A binder for this site on the bacterial small ribosomal subunit protein uS11 faced a mixed chemical problem. The site's strands displayed aromatic and aliphatic side chains among small polar ones, while a nearby helix and loop carried lysines. Covering such a surface shelters greasy groups from water, but it can also strip water from polar groups that then need new partners.

The target sequence: MAKKKAKKSIAKGVVYVAATFNNTVITVTDEMGNVISWSSAGALGFKGSKKSTPFAATEAVADAMAKAKENGIKEVGIKVQGPGSGRDTAVKAIGATEGIRVTFLKDITPLPHNGCRPPKKRRV

The starting design, an 87-residue minibinder: SDEAREDFAEAMQEPVHPLKLFGLSKPEGIENFIEGAVEKFRDYFGIESEEKAERFREAMEEHVKNVFSGDPAADEKFEEALKEILQ

Predicted starting complex, target first:
Amino acid sequence: MAKKKAKKSIAKGVVYVAATFNNTVITVTDEMGNVISWSSAGALGFKGSKKSTPFAATEAVADAMAKAKENGIKEVGIKVQGPGSGRDTAVKAIGATEGIRVTFLKDITPLPHNGCRPPKKRRV
Amino acid sequence: SDEAREDFAEAMQEPVHPLKLFGLSKPEGIENFIEGAVEKFRDYFGIESEEKAERFREAMEEHVKNVFSGDPAADEKFEEALKEILQ
């Protein structure tokens, strides 16, 4: 009884997609930023350039989302970063997951700004 | 084999960078992340030993800590720990 956590009522979460040139990493959190589940192409055994393929990205999403659904997740926002070729595939795979509704999609990739750094934030 | 160990070490190092990048550092969340890594360790190497799994958990805990603190030797230390566990 005490060994198994009561099923959390975690209906909403955020899926972070880190799609680098070398790998696709999927991390699912609750709304507070606590990791619920994760997976990656590398962790599933894909090697080298195959870690950035659409197929590897699909598999990583399937693995991470299955565990997220076990925790009760029904709605997710998606935050994506990086230019990797598995990026769009991962987003589509999340949206295609049975029982999951996507509420937003946000690209959080740092914007190139003519090579400029973001302005220094100052409080006076 | 050396190749399999090195591939797995890389596979466990790669997801920790996004945790730091996205600021996903809450203790319960990190604990869940590490349990996921332990599960993958068991599956990848066919580990049934609870002792080896616990040693790997401790290695992952230390690795996450080292990465978040900016230790430039974090990856090397993790690779050595994994090698010792799998001897």
């Amino acid at each position: 009884m005490a060994k198994k956590k009561a099923k959390k009522s975690i209906a909403k979460g955020v899926v972070y997609v880190a799609a680098t040139f070398n790998n696709t990493v999927i991390t699912v959190t609750d709304e507070m930023g606590n990791v619920i589940s994760w997976s990656s192409a590398g962790a599933l055994g894909f090697k080298g350039s195959k870690k950035s393929t659409p197929f590897a990205a699909t598999e990583a999403v399937a693995d991470a989302m299955a565990k997220a659904k076990e925790n009760g997740i029904k709605e997710v926002g998606i935050k994506v970063q990086g230019p990797g070729s598995g990026r769009d595939t991962a987003v589509k795979a999340i949206g295609a997951t049975e029982g999951i509704r996507v509420t937003f999609l946000k690209d959080i990739t740092p914007l190139p700004h003519n090579g400029c750094r973001p302005p220094k934030k100052r409080r006076v | 084999s050396d190749e399999a160990r090195e591939d797995f070490a890389e596979a466990m190092q790669e997801p920790v960078h996004p945790l730091k990048l996205f600021g996903l550092s809450k203790p319960e969340g990190i604990e869940n992340f590490i349990e996921g890594a332990v599960e993958k360790f068991r599956d990848y190497f066919g580990i049934e030993s609870e002792e080896k799994a616990e040693r790997f958990r401790e290695a992952m805990e230390e690795h996450v800590k080292n990465v978040f603190s900016g230790d430039p030797a974090a990856d090397e230390k993790f690779e050595e720990a994994l090698k010792e566990i799998l001897q």

All structures and binding outcomes here were computed rather than measured. Each step made mutations in the best binder so far, called the reference, and was judged against it.

## Step 1: A shorter acid and two mutations in helix 2

With Glu14 to Asp, Lys40 to Leu and Tyr44 to Arg, predicted binding improved. Asp14 kept the hydrogen bond to target Asn23 and the salt bridge to target Lys51. Leu40 still touched target Ala43, giving up contact with target Trp38 and a salt bridge to target Asp63, but also removing a positive charge near target Lys67. Arg44 hydrogen-bonded to the backbone of target Ala43, whereas the tyrosine had lacked a steady partner. Less repulsion and the new bond may both have helped. All three mutations entered the reference.

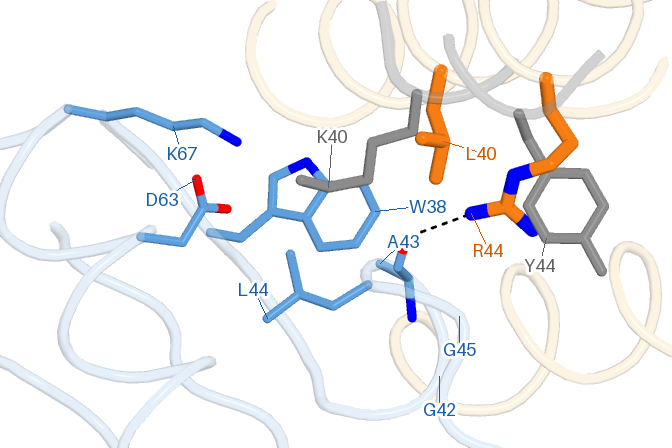
Lys40 to Leu and Tyr44 to Arg, with old side chains in gray, new ones in orange, and target residues including Trp38, Ala43, Asp63 and Lys67 in blue. Only one of the repeated predictions is pictured each time, with dashes for its possible hydrogen bonds; some don't hold up in repeat predictions, and the text doesn't count them.

## Step 2: Two smaller side chains and a histidine

The thing to know about Asp7 to Ser, Glu28 to His and Leu40 to Ala is that they greatly weakened the modelled interaction. Ser7 traded a salt bridge with target Lys47 for a hydrogen bond to the backbone of target Phe46, and Ala40 no longer reached target Ala43. His28 settled against target Asn34, apparently too little compensation.

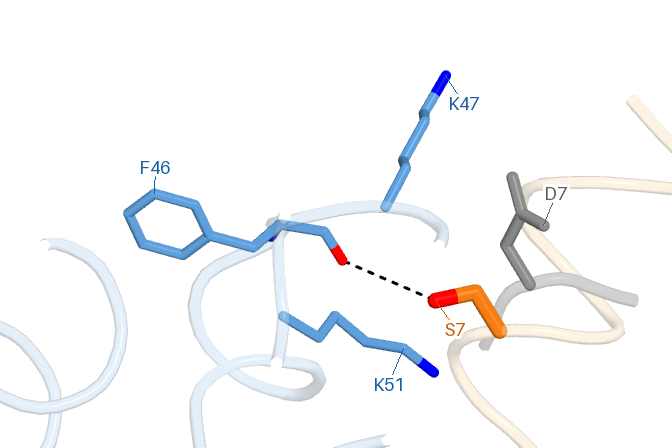
Asp7 to Ser beside target Phe46, Lys47 and Lys51.

## Step 3: One ring added, another removed

The predicted affinity of the variant with Asp14 to Thr, Gly29 to Phe and Phe33 to Asp sank far below the reference. No reliable bound structure emerged, so its contacts were unknown. Binder Phe33 had covered target Val35 and Trp38, where burying a carboxylate would plausibly be costly, though the other mutations may have contributed.

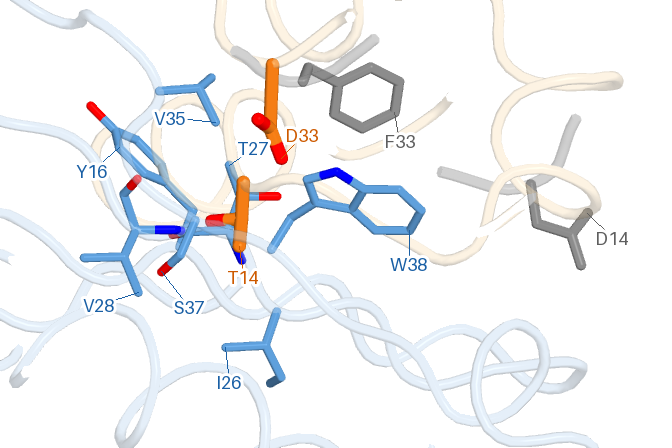
Asp14 to Thr and Phe33 to Asp, overlaid on the reference's pose, with target residues including Thr27, Val35 and Trp38.

## Step 4: Replacing three rings

Introducing Pro18 to Asn, Phe22 to Ile and Phe33 to Val sharply lowered predicted binding. Asn18 exchanged packing against target Ala18 and Val25 for a hydrogen bond to target Thr27. Phe22 had spanned target Tyr16, Ala18, Gln81 and Ile108, but isoleucine reached only the tyrosine. Val33 kept its predecessor's partners, so lost nonpolar coverage along helix 1 was a likely contributor.

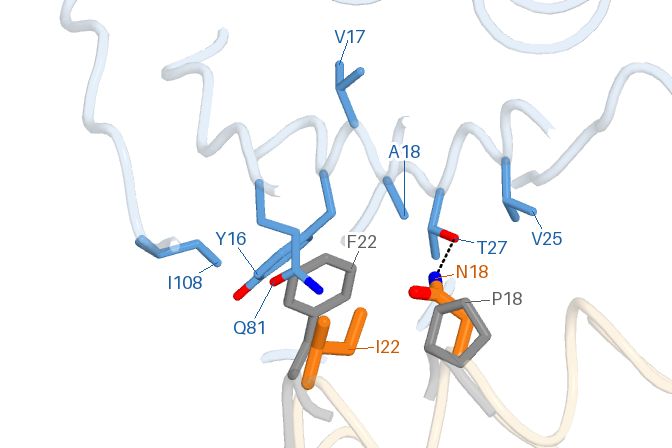
Phe22 to Ile and Pro18 to Asn near target Tyr16, Ala18, Val25, Thr27, Gln81 and Ile108.

## Step 5: Glutamine at position 15

As for Pro15 to Gln, the binder ended up binding better in the prediction. Proline had simply rested on target Trp38. Glutamine kept that contact, added target Val25, and hydrogen-bonded to target Ser40 and the backbone of target Ile26 and Ser39. Its amide can both donate and accept hydrogen bonds, which probably suited the polar groups along these strands. Gln15 was carried forward.

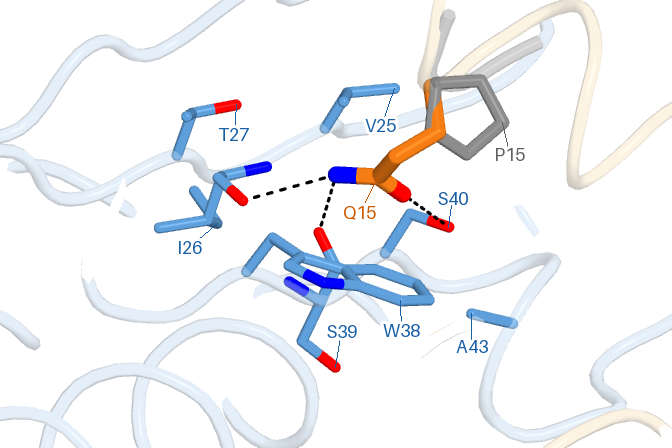
Pro15 to Gln among target Val25, Ile26, Trp38, Ser39 and Ser40.

## Step 6: Polar residues in the loop and helix 2

With Leu24 to Gln, Phe33 to Lys and Arg44 to Thr, computed binding weakened greatly, and the binder sat differently on the target. Gln24 lost the leucine's contacts with target Tyr16 and Thr29, while Lys33 left target Val35 and Trp38 for target Gly33. Thr44 bonded to target Trp38 instead of the target Ala43 backbone. Making two hydrophobic anchors polar may have unseated the binder.

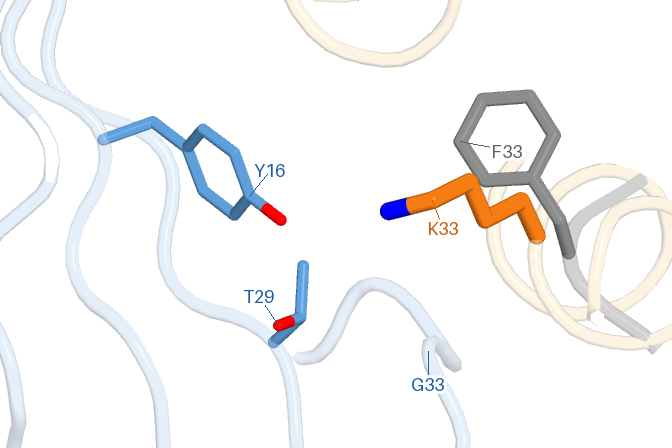
Phe33 to Lys, with the old binder overlaid on the new pose, near target Tyr16, Thr29 and Gly33.

## Step 7: Methionine at position 33

The thing to know about Phe33 to Met is that it weakened the predicted interaction. Methionine retained the packing against target Val35 and Trp38 and the backbone hydrogen bond to the latter. Elsewhere, binder Gln15 swapped its bonds to target Ser39 and Ser40 for one to target Thr27. The local contacts did not explain the loss, but a rigid ring may fit here better than a flexible chain.

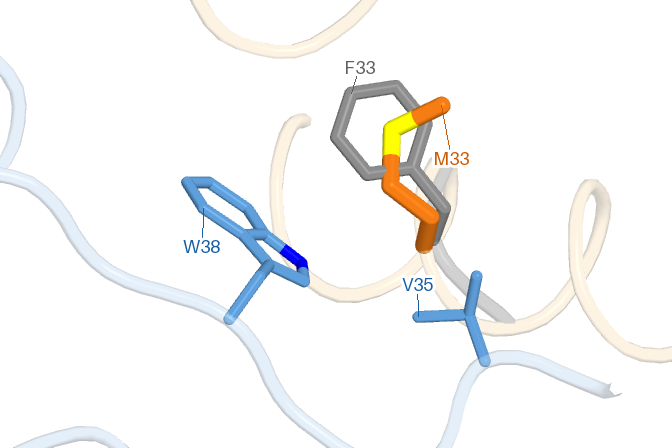
Phe33 to Met against target Val35 and Trp38.

## Step 8: An isoleucine and two aromatics

Predicted affinity for the variant carrying Glu10 to Ile, Phe22 to Tyr and Lys26 to Phe fell below the reference. Ile10 gave up the salt bridge to target Lys51, and Phe26 lost touch with target Asn34. Tyr22 lay against target Tyr16 and Thr27, leaving target Ala18, Gln81 and Ile108. Binder Leu21 and Leu24 lost contacts too, so the added hydroxyl may have disturbed the whole patch, although it was not tested alone.

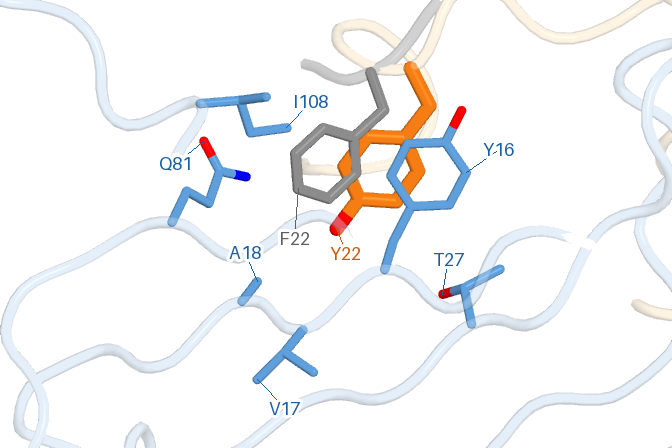
Phe22 to Tyr with target Tyr16, Ala18, Thr27, Gln81 and Ile108.

## Step 9: Two larger side chains and a glycine

Introducing Ala11 to Arg, Leu21 to Tyr and Phe33 to Gly lowered predicted binding drastically and left no trustworthy pose. Ala11 had sat against target Gly42, and Leu21 against target Gln81 and Pro110, where larger residues might not fit. Glycine also removed the ring covering target Val35 and Trp38, and could have loosened helix 2.

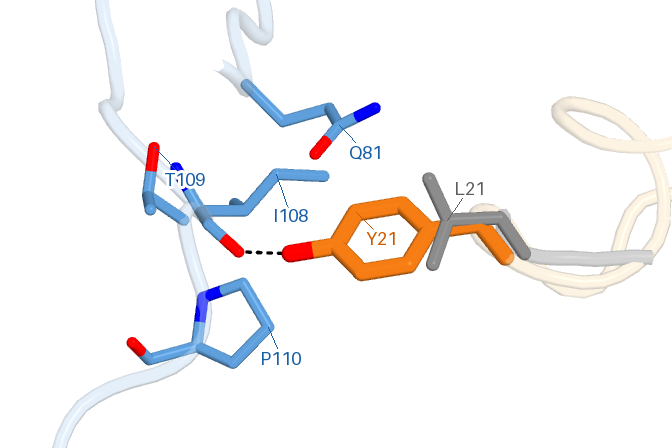
Leu21 to Tyr near target Gln81, Ile108, Thr109 and Pro110.

## Step 10: Mutations in helices 1 and 3

As for Glu10 to Gln, Pro18 to Ala and Glu58 to Arg, the binder ended up with better predicted binding. Its new Ala18 touched target Val25, whereas the proline had touched target Ala18. Binder Phe22 gained target Val17, and binder Gln15 and Leu24 both gained target Thr27. Arg58, like the glutamate before it, had no steady target partner.

There were losses too: position 10's salt bridge to target Lys51, Gln15's bonds to target Ser39 and Ser40, and Phe33's backbone bond to target Trp38. Alanine may have let helix 1 settle more comfortably, but these mixed contacts did not single out a cause. This variant became the reference.

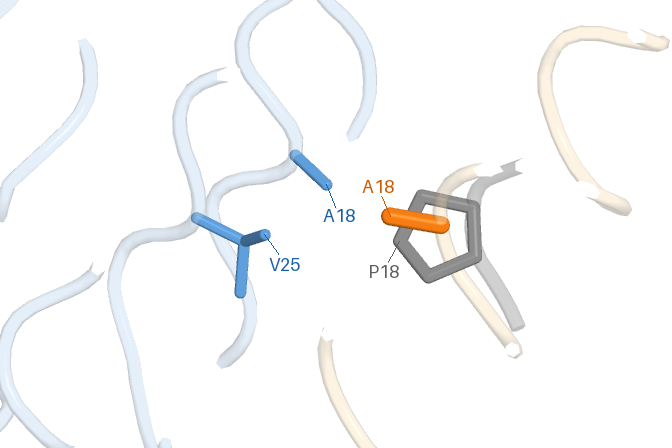
Pro18 to Ala beside the target's Ala18 and Val25.

## Step 11: Two aspartates and a phenylalanine

With Phe22 to Asp, Asn32 to Asp and Leu40 to Phe, modelled binding weakened severely, and the binder could not be placed with confidence. Asp22 put a charge where a ring had covered a largely nonpolar patch. Asn32 had bonded to the backbone of target Val35 and Ile36, and aspartate lacks its side-chain donor. Either could have hurt, as could extra bulk where Leu40 had met target Trp38.

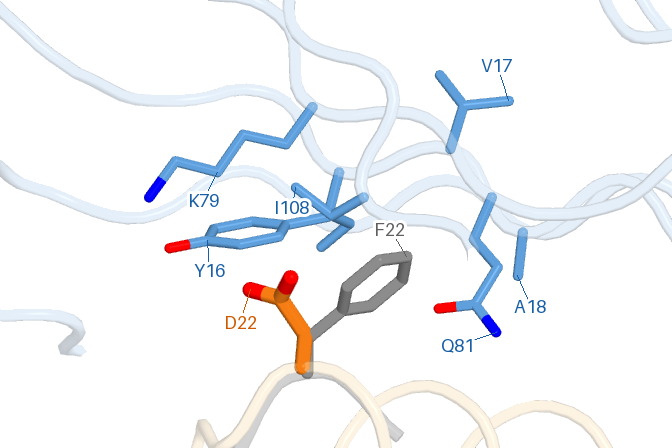
Phe22 to Asp, overlaid on the reference's pose, near target Tyr16, Val17, Ala18, Gln81 and Ile108.

## Step 12: A longer acid at position 14

The thing to know about Asp14 to Glu is that it left the predicted interaction about the same. Both acids hydrogen-bonded to target Asn23, and glutamate's extra packing there brought no evident benefit. The reference kept Asp14.

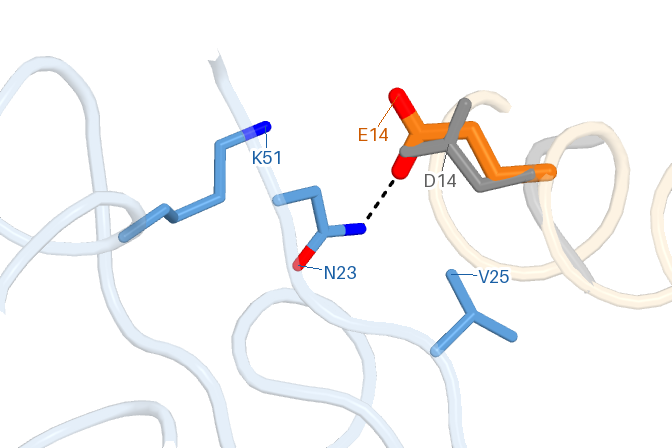
Asp14 to Glu with target Asn23, Val25 and Lys51.

## Step 13: A longer acid at position 7

The Asp7 to Glu variant's computed affinity stayed roughly level with the reference. Aspartate had paired with target Lys47, while glutamate lay along that residue and paired with target Lys51. One salt bridge apparently stood in for the other, and Asp7 was retained.

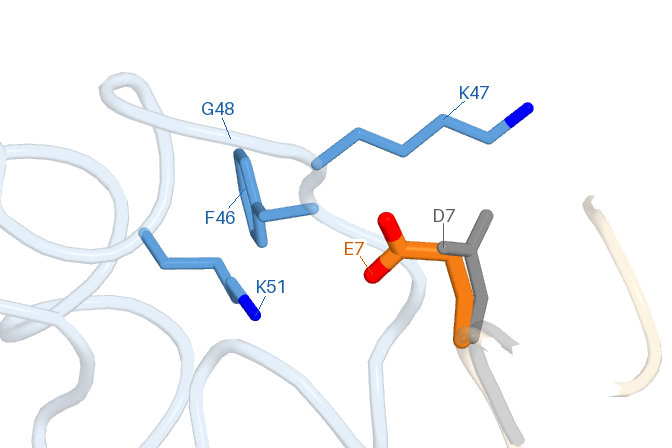
Asp7 to Glu near target Lys47 and Lys51.

## Step 14: Two tryptophans and a serine

Introducing Gln10 to Trp, Ala18 to Trp and Leu19 to Ser lowered predicted binding. Trp10 reached target Asn22 and Asn23, and Trp18 extended beyond target Val25 to target Ala18, Thr20 and Gln81. However, Ser19 lost the leucine's glancing contacts, and binder Leu21, Phe22 and Asn32 let go of target Gln81, Val17 and Ile36, respectively. The big rings may have gained their contacts at other residues' expense.

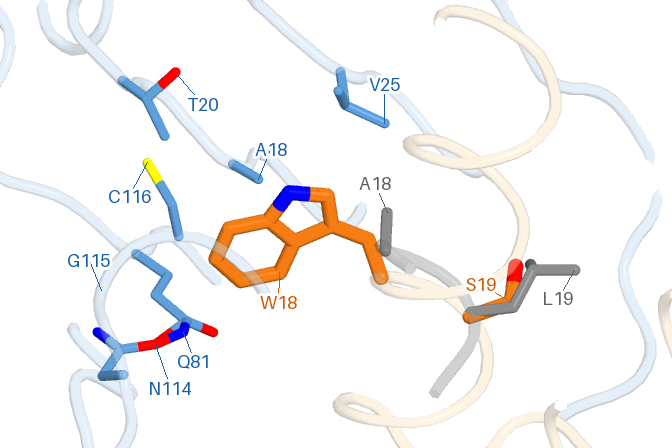
Ala18 to Trp and Leu19 to Ser with target residues including Ala18, Thr20, Val25 and Gln81.

## Step 15: Arginine at position 12

As for Met12 to Arg, the design was predicted to bind far worse. Methionine had leaned on target Trp38, whereas arginine only grazed target Ala43. Binder Ala11 and Ala37 also lost their packing, and binder Gln15 its bond to the target Ile26 backbone. A new salt bridge from binder Glu3 to target Lys47 did not compensate, suggesting that a charged group was a poor fit for the nonpolar cluster around the tryptophan.

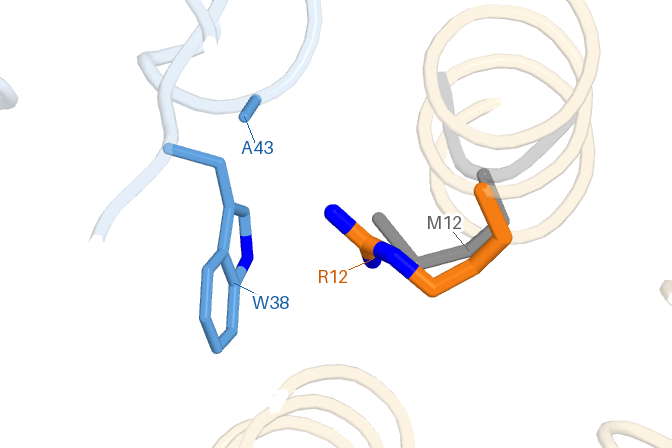
Met12 to Arg beside target Trp38 and Ala43.

## Step 16: Three larger hydrophobic residues

With Asp7 to Phe, Ala18 to Phe and Gly36 to Leu, predicted binding weakened greatly. Phe7 touched target Lys47 but could not form the salt bridge. Phe18 added target Ala18 to its contacts, and Leu36 pressed on target Trp38, which glycine had hardly reached. Meanwhile binder Phe22, Leu24 and Ala37 lost contacts, so the added bulk may have wedged the surfaces apart.

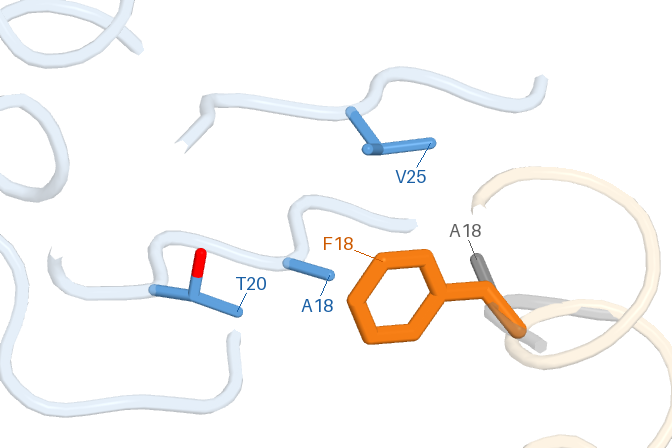
Ala18 to Phe against the target's Ala18, Thr20 and Val25.

## What the target wants from a binder

The best design was the reference from step 10, predicted to bind far better than the start and with a confidently modelled interface. It carried Glu10 to Gln, Glu14 to Asp, Pro15 to Gln, Pro18 to Ala, Lys40 to Leu, Tyr44 to Arg and Glu58 to Arg.

Its sequence: SDEAREDFAQAMQDQVHALKLFGLSKPEGIENFIEGAVELFRDRFGIESEEKAERFRRAMEEHVKNVFSGDPAADEKFEEALKEILQ

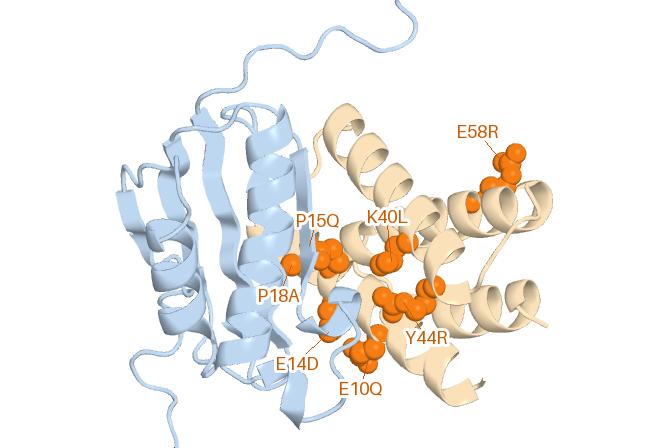
The final complex, with the target in pale blue, the binder in pale orange, and side chains that differ from the start as orange spheres.

The predictions favored two nonpolar clusters. Binder Met12, Phe33, Ala37 and Leu40 surrounded target Trp38, and single mutations supported methionine over arginine at 12 and phenylalanine over methionine at 33. Binder Phe22 and Leu24 covered the patch around target Tyr16, and every variant that replaced either fared worse, though always with other mutations present.

Between the clusters, the predictions favored Gln15, whose amide reached the target's strands. Binder Asn32 and Arg44 added hydrogen bonds to the target backbone, and either acid served at binder positions 7 and 14. Small alanine suited binder position 18, judging from combined mutations. The things to avoid were charged or polar replacements for the nonpolar anchors, and extra bulk that made new contacts while displacing established ones.